# A nanobody against a phosphonate transporter

Target, a phosphonate transporter from Pseudomonadota (possibly a single domain): MQNISHALETLTNEQLNSLDFGVIGFDDEGMVKVYNAYESKVAGLSLESVIDADLFNSVAPCMNNFMVAQKIEDAIDESSELDEIMDYVLTLKMKPTRVKLRLLSSTQLTYSYVLILRS

Starting nanobody: QVQLQESGGGLVQPGGSLRLSCAASGLTFSTNLMSWYRQAPGKERELVATTLNKSPTTQYADSVKGRFTISRDNAKNTVSLQMNSLKPEDTAVYYCNLYILDLLNPAEYWGQGTQVTVSS

Modelled complex:
């Protein structure tokens, strides 16, 4: 098994929903295709409202910047591999929360991912 | 350190059954996948069945659904694969796989493999 993103793509939705960190998967157009129960609960957004919504313009605009969205977009545009962990402050629901993000993109994956570890 | 030990392979006639077992030692508390993969001669290694220690849901390759059953004992860190109605195309080396689903420090481990041969 290569990196964590490949392992995540082997999981069913129920298995993804059992994880204790947030999982957001999205296509090359930035549309959300994977959104696990952990993230739905802590962000206060339903799966139905998030699936097929624009991640960086609608679901999580606090990540629409050069540190997150641009890095992923560049990796997609260049067909390059991205696997980076960073400290970040999310402002979902207008509440600043310190997290660790893991940004994942690869030509061998169906989706790009943002993984979110809270405290 | 994590080590995986498979057992239970062998030679069986078509329609027969085998039960594979894999024990993980050195495993700490973590969210993890335990899976069986197989590789037939001249073919790429393929996922056969998988479990997650935090979910009752199991997954199977289409080619084995209804014939194979994966089960897991979290207390013993052991996964088993019950293989029924075996066919010659199930002939392969079967590998146990453990994947640590840790966002910060993921890790993957492979067993040495156990041969399953289905032949009249």
């Amino acid at each position: 098994m290569q990196n964590i993103s490949h392992a995540l793509e082997t999981l069913t939705n129920e298995q993804l929903n059992s994880l204790d960190f947030g999982v957001i998967g999205f296509d090359d157009e930035g549309m959300v295709k994977v959104y696990n129960a952990y993230e739905s609960k802590v962000a206060g957004l339903s799966l139905e409202s998030v699936i097929d919504a624009d991640l960086f313009n609608s679901v999580a605009p606090c990540m629409n910047n050069f540190m997150v969205a641009q890095k992923i977009e560049d990796a997609i545009d260049e067909s390059s591999e991205l696997d980076e962990i960073m400290d970040y402050v999310l402002t979902l629901k207008m509440k600043p929360t310190r997290v660790k993000l893991r940004l994942l993109s690869s030509t061998q994956l169906t989706y790009s991912y943002v993984l979110i570890l809270r405290s | 350190q994590v080590q995986l030990q498979e057992s239970g392979g062998g030679l069986v006639q078509p329609g027969g059954s085998l039960r594979l077992s894999c024990a993980a030692s050195g495993l700490t508390f973590s969210t993890n996948l335990m899976s069986w993969y197989r590789q037939a001669p001249g073919k790429e290694r393929e996922l056969v069945a998988t479990t997650l220690n935090k979910s009752p849901t199991t997954q199977y390759a289409d080619s084995v659904k209804g014939r194979f059953t994966i089960s897991r004992d979290n207390a013993k860190n052991t996964v088993s694969l019950q293989m029924n109605s075996l066919k010659p195309e199930d002939t392969a080396v079967y590998y146990c796989n453990l994947y640590i689903l840790d966002l910060l420090n993921p890790a993957e481990y492979w067993g040495q493999g156990t041969q399953v041969t289905v032949s009249s």

The site combines the target's N-terminal helical region, from Ile4 to about Leu19, with strand residues including Ile85, Lys100, Arg102 and Leu117. Numbering is sequential along each chain, not by an antibody scheme.

All structures and binding effects here are computed, not measured. Each mutant is built on, and compared with, the best design so far, called the reference. Swaps are always in the binder.

## L101I/L104S

In CDR3, Leu101 touches target Ile4, and Leu104 lies against target Ile85, Lys100 and Leu117. It would seem that these swaps leave predicted affinity far lower. No reliable binding mode emerges. Serine probably gives up hydrophobic contact, though the altered branching at 101 may also matter.

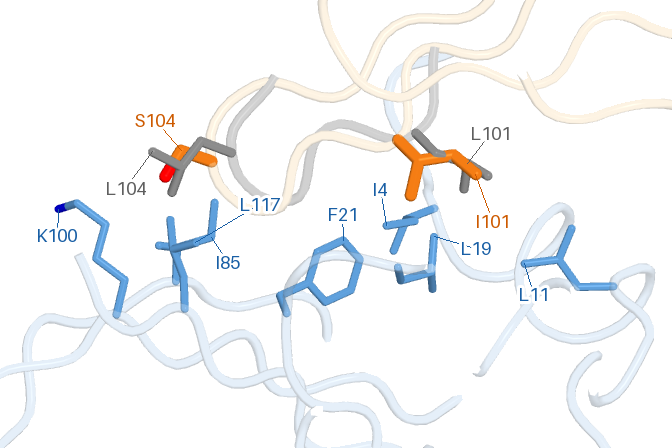
L101I/L104S near target Ile4, Ile85, Lys100 and Leu117, with old side chains gray, new ones orange and target residues blue. Only one of the repeated predictions is pictured each time, with dashes for its possible hydrogen bonds; the description keeps to bonds found in a majority of the models.

## P56G/A107G

Pro56 in CDR2 grazes target Glu14, while Ala107 in CDR3 has no lasting contact. The modelled interface is plausibly far less stable after the swaps. Gly107 brushes target Met1, and binder Gln59 loses its hydrogen bonds to target Thr10 and Gln15. Two glycines may loosen the loops.

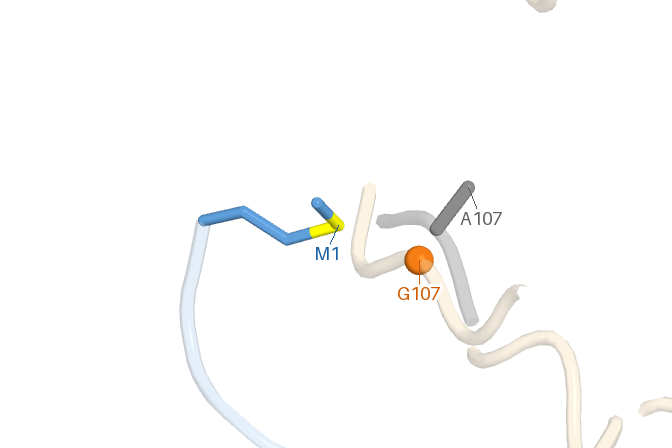
A107G beside target Met1.

## Y99P/L103A

Tyr99 in CDR3 touches target Ile4 and Ala7 and hydrogen-bonds to the Ile4 backbone. Leu103 sits among target Phe21, Arg102, Leu115, Ile116 and Leu117. Should these swaps be made, recognition is predicted to deteriorate sharply. The binder finds no dependable placement. Alanine probably underfills the pocket, and proline may distort the loop's base.

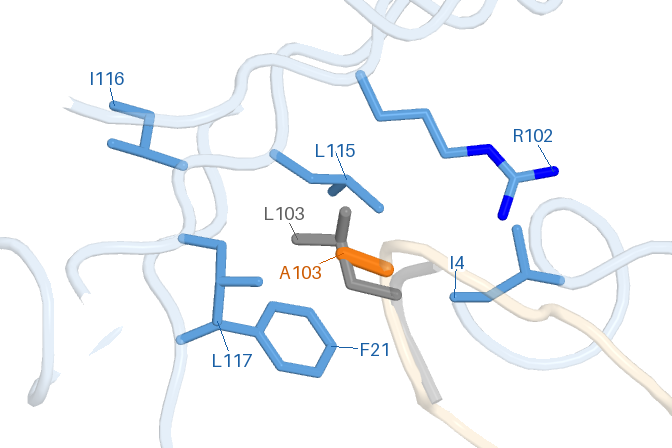
L103A amid target Phe21, Arg102 and Leu115 to Leu117.

## P56G/E108V

Pro56 skims target Glu14, and Glu108 in CDR3 touches target Met1 and hydrogen-bonds to its backbone. The computed change in binding is a decrease. Val108 meets target Asn3 instead, and CDR2 loses hydrogen bonds to target Thr10 and Glu14. Both Gly56 mutants shed CDR2 contacts, hinting that proline braces this loop.

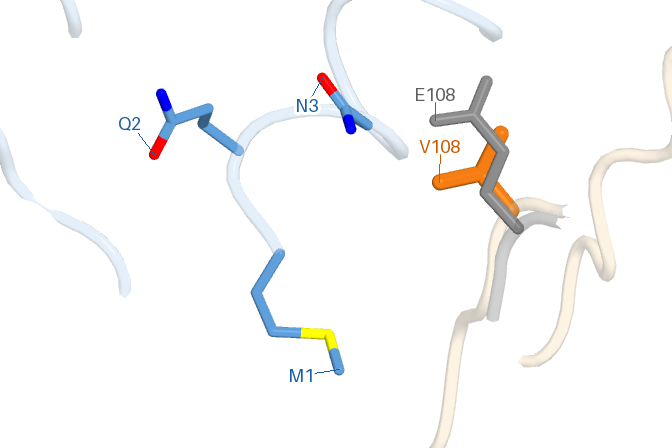
E108V beside target Met1, Gln2 and Asn3.

## L104E/E108I

Leu104 covers target Ile85, Lys100 and Leu117, while Glu108 holds target Met1. The modelled complex binds less tightly than the reference. Glu104 forms a salt bridge with target Lys100 but leaves Ile85, Ile108 hardly reaches the target, and binder Tyr99 releases target Ile4. The ion pair apparently cannot repay these losses.

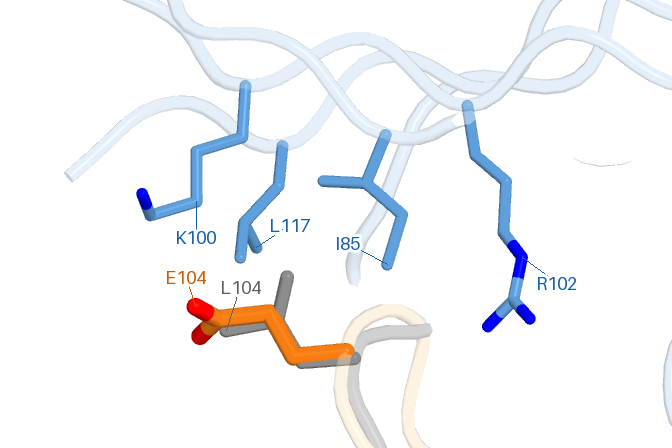
L104E with target Ile85, Lys100, Arg102 and Leu117.

## L52M/Y99F

Leu52 in CDR2 rests on target Gln15, and Tyr99 on target Ile4 and Ala7. When these swaps are applied, predicted binding should strengthen, and this mutant becomes the reference. Met52 also reaches target Leu19. Phe99 gives up the hydrogen bond but touches target Met1, Asn3, Ile4 and Ala7. Broader nonpolar contact from either residue may be responsible.

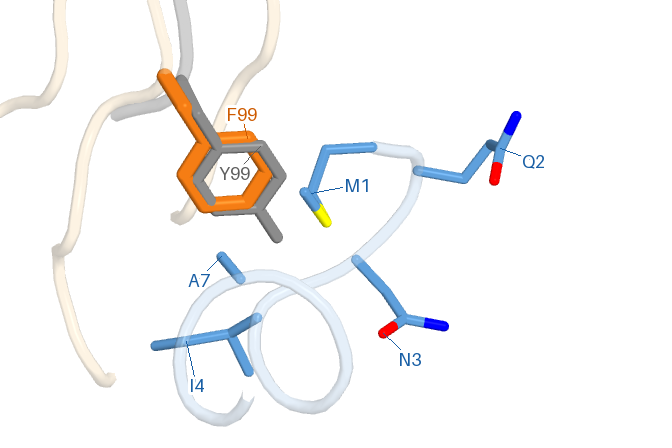
Y99F beside target Met1 to Ile4 and Ala7.

## T58V/L101F

Thr58 in CDR2 has no persistent contact, and Leu101 now touches target Leu19. The pair seems to leave predicted affinity about where it was, so the reference stays. Val58 remains unengaged, while Phe101 spans target Ile4, Ala7, Leu8, Leu11 and Leu19. The contacts do not explain why this wider coverage brings no gain.

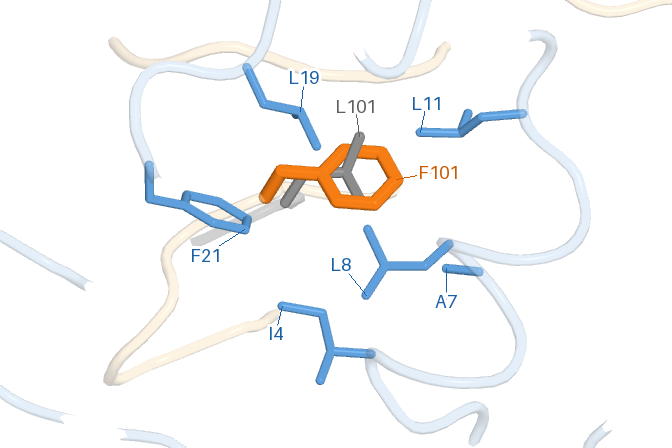
L101F among target Ile4, Ala7, Leu8, Leu11 and Leu19.

## L33S/Q59N

Leu33 in CDR1 touches target Leu11. Gln59 in CDR2 lies on target Thr12 and hydrogen-bonds to target Gln15 and the Thr10 backbone. The modelled interface is plausibly more stable, and both swaps enter the reference.

Ser33 only grazes target Leu11, which binder Met52 now contacts. Asn59 keeps the Thr10 bond but drops the one to Gln15. Binder Thr50 gains a backbone hydrogen bond with target Gln15, and framework Leu47 meets target Thr10. Shorter side chains may let the surfaces settle together.

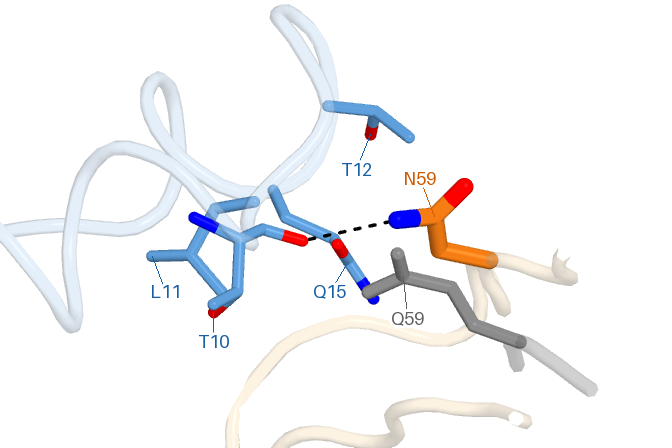
Q59N with target Thr10, Leu11, Thr12 and Gln15.

## T57R/L103Y

Thr57 in CDR2 touches target Glu14 and Gln15, with a backbone hydrogen bond to the latter. Leu103 occupies the pocket by target Phe21. Should both grow, recognition is expected to deteriorate greatly. No trustworthy complex forms, and either bulky replacement could be crowding its surroundings.

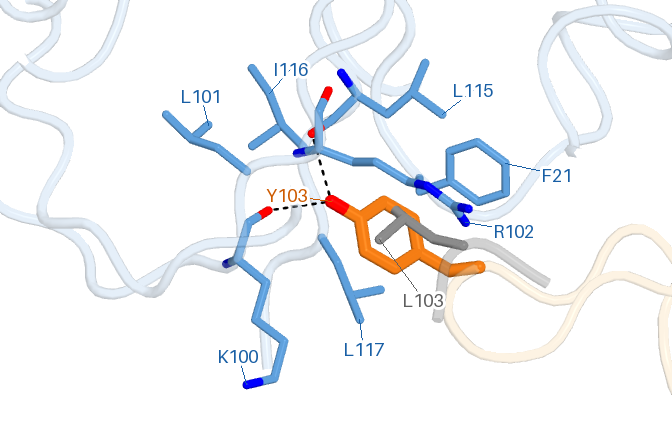
L103Y with target Phe21, Arg102 and Leu115 to Leu117.

## T57D/L101F

Thr57 lies against target Glu14 and Gln15, and Leu101 against target Leu11 and Leu19. Computed binding shows an increase, making this the new reference.

Asp57 adds a hydrogen bond to target Thr12 and retains the backbone bond with Gln15. Phe101 again covers the hydrophobic face from target Ile4 to Leu19. Since L101F accompanied no gain earlier, Asp57 may be decisive, but the background also differs and neither swap is isolated.

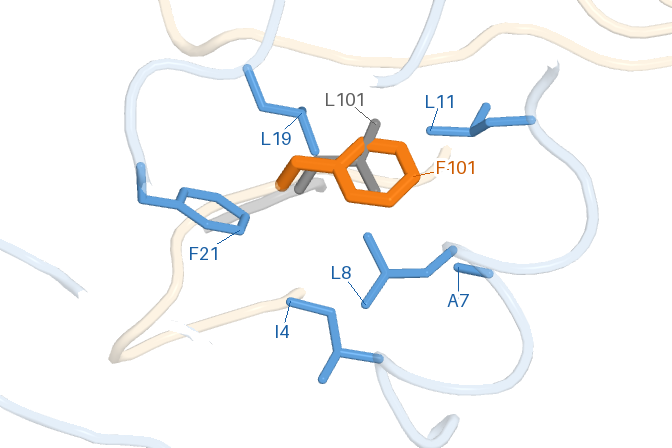
L101F against target Ile4, Ala7, Leu8, Leu11 and Leu19.

## N59P/F101S

Asn59 hydrogen-bonds to the backbone of target Thr10, and Phe101 covers the helical face. This mutant is predicted to bind far less tightly than the reference. Its placement is unresolved. Proline cannot donate that bond and serine offers little nonpolar surface, so two anchors are probably lost together.

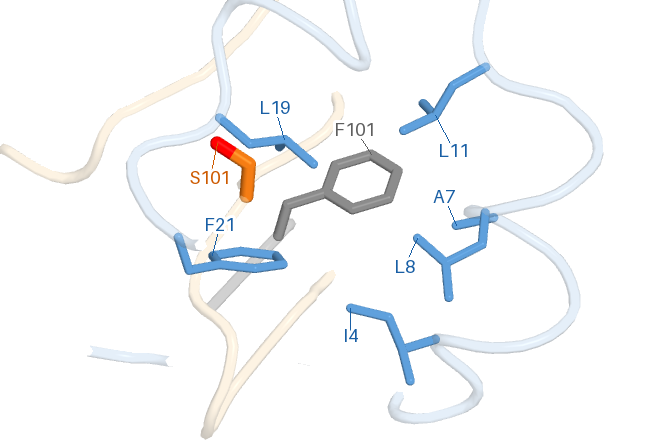
F101S near target Ile4, Ala7, Leu8, Leu11 and Leu19.

## S55I/N59Q

Ser55 in CDR2 touches target Gln15, while Asn59 engages target Thr10 and Thr12. With these swaps, modelled binding should weaken greatly. Ile55 spreads over target Glu14, Gln15 and Ser18, and Gln59 regains its bond to Gln15, but binder Thr50 loses its own. Extra bulk may unseat CDR2, though the contacts scarcely explain so large a loss.

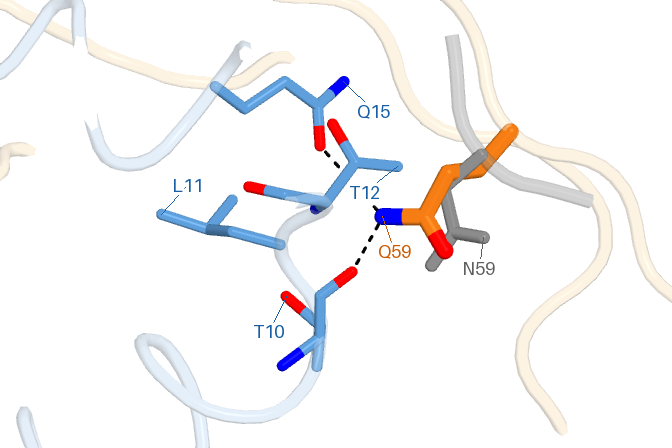
N59Q with target Thr10, Leu11, Thr12 and Gln15.

## T31E/S55A

Thr31 in CDR1 brushes target Ser18 and Leu19, and Ser55 meets target Gln15. Predicted affinity would seem to be lower. Ala55 preserves its contact, while Glu31 leans on target Leu19 and comes close to target Asp20. Repulsion between the carboxylates is a likely cost.

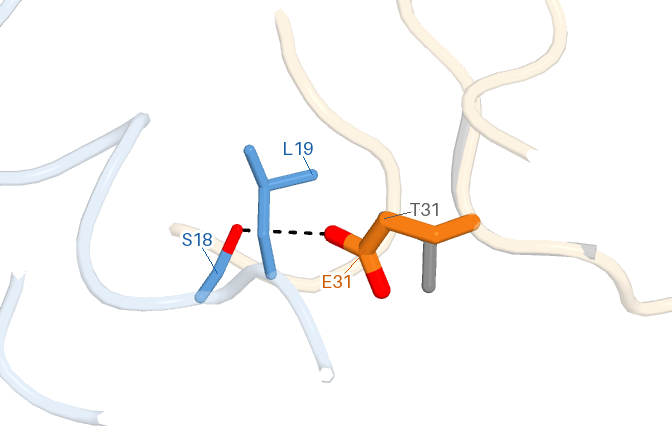
T31E beside target Ser18 and Leu19.

## N59S/F99L

Asn59 holds target Thr10 and Thr12, and Phe99 covers target Ile4 and Ala7. The computed interface is plausibly less stable. Ser59 loses the hydrogen bond, Leu99 shifts to target Asn3, and binder Phe101 slips off target Leu8. Both replacements may be too small to reach the former partners.

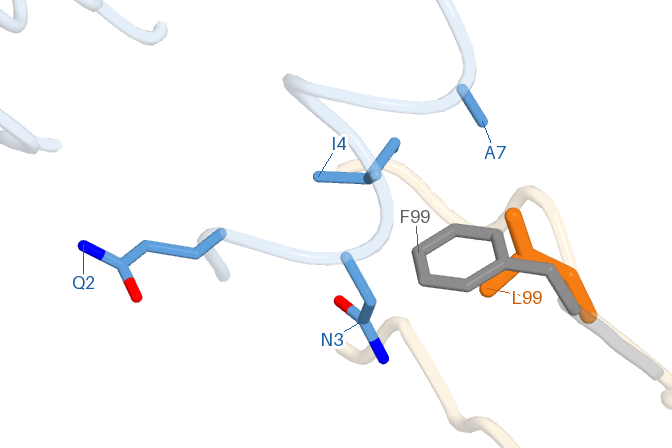
F99L with target Gln2, Asn3, Ile4 and Ala7.

## F101Q/L103G

Phe101 lies along the target's helical face, and Leu103 fills the neighboring pocket. Should these swaps be made, predicted recognition will deteriorate severely. No convincing arrangement remains, probably because much of CDR3's hydrophobic surface is gone.

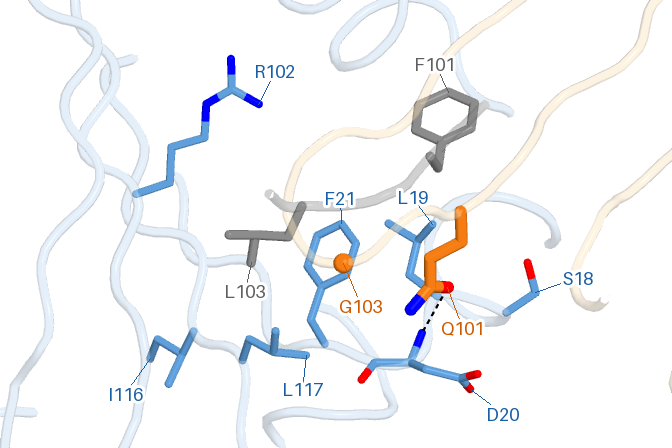
F101Q/L103G near target Leu19, Phe21, Arg102 and Leu117.

## N59H/L103Q

Asn59 bonds to the target Thr10 backbone, and Leu103 sits between target Phe21 and the strands. The expected effect on binding is a decrease. His59 keeps only the contact with target Thr12. Gln103 stays in the pocket, hydrogen-bonding to the backbones of target Lys100 and Leu115 but losing Ile116. Its roughly leucine-like size may preserve the fit, while burying an amide probably carries a cost.

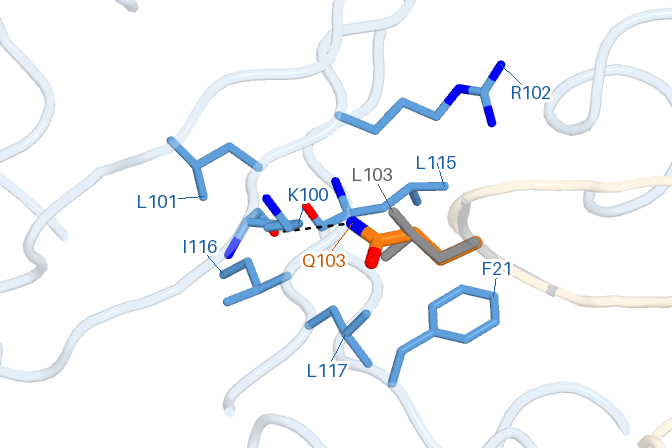
L103Q with target Phe21, Lys100, Arg102 and Leu115 to Leu117.

## What the target asks of a binder

The best design carries L33S/L52M/T57D/Q59N/Y99F/L101F. It is predicted to bind far better than the starting nanobody, with a confidently modelled interface.

Final sequence: QVQLQESGGGLVQPGGSLRLSCAASGLTFSTNSMSWYRQAPGKERELVATTMNKSPDTNYADSVKGRFTISRDNAKNTVSLQMNSLKPEDTAVYYCNLFIFDLLNPAEYWGQGTQVTVSS

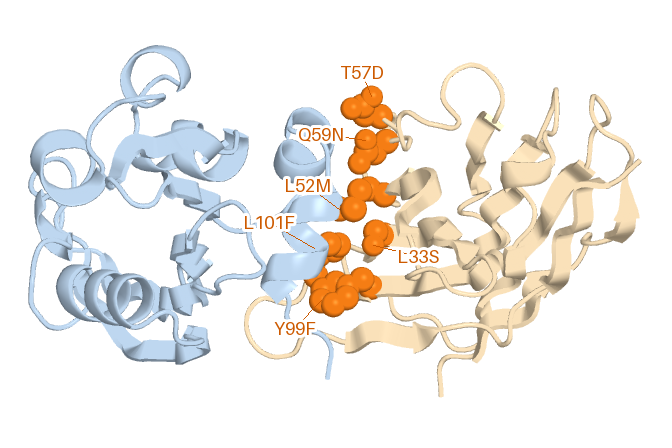
The final complex, with the target pale blue, the binder pale orange and side chains that differ from the start as orange spheres.

Because the swaps came in pairs, preferences at single positions remain inferences. In CDR3, the predictions favor hydrophobic side chains: phenylalanines at 99 and 101 over the target's helical face, leucine at 103 in the pocket by target Phe21, and leucine at 104 against target Ile85 and Leu117.

In CDR2 they favor compact polar residues, with Asp57 bonding to target Thr12, Asn59 to the target Thr10 backbone, and Ser55 beside target Gln15. Binder Met52 covers target Leu11, alongside a small Ser33.

The predictions argue against small or polar replacements for the CDR3 anchors, extra bulk at 55, 57 or 103, glycine at 56, and negative charge at 31 near target Asp20. Added contacts or a new salt bridge do not by themselves ensure better predicted binding.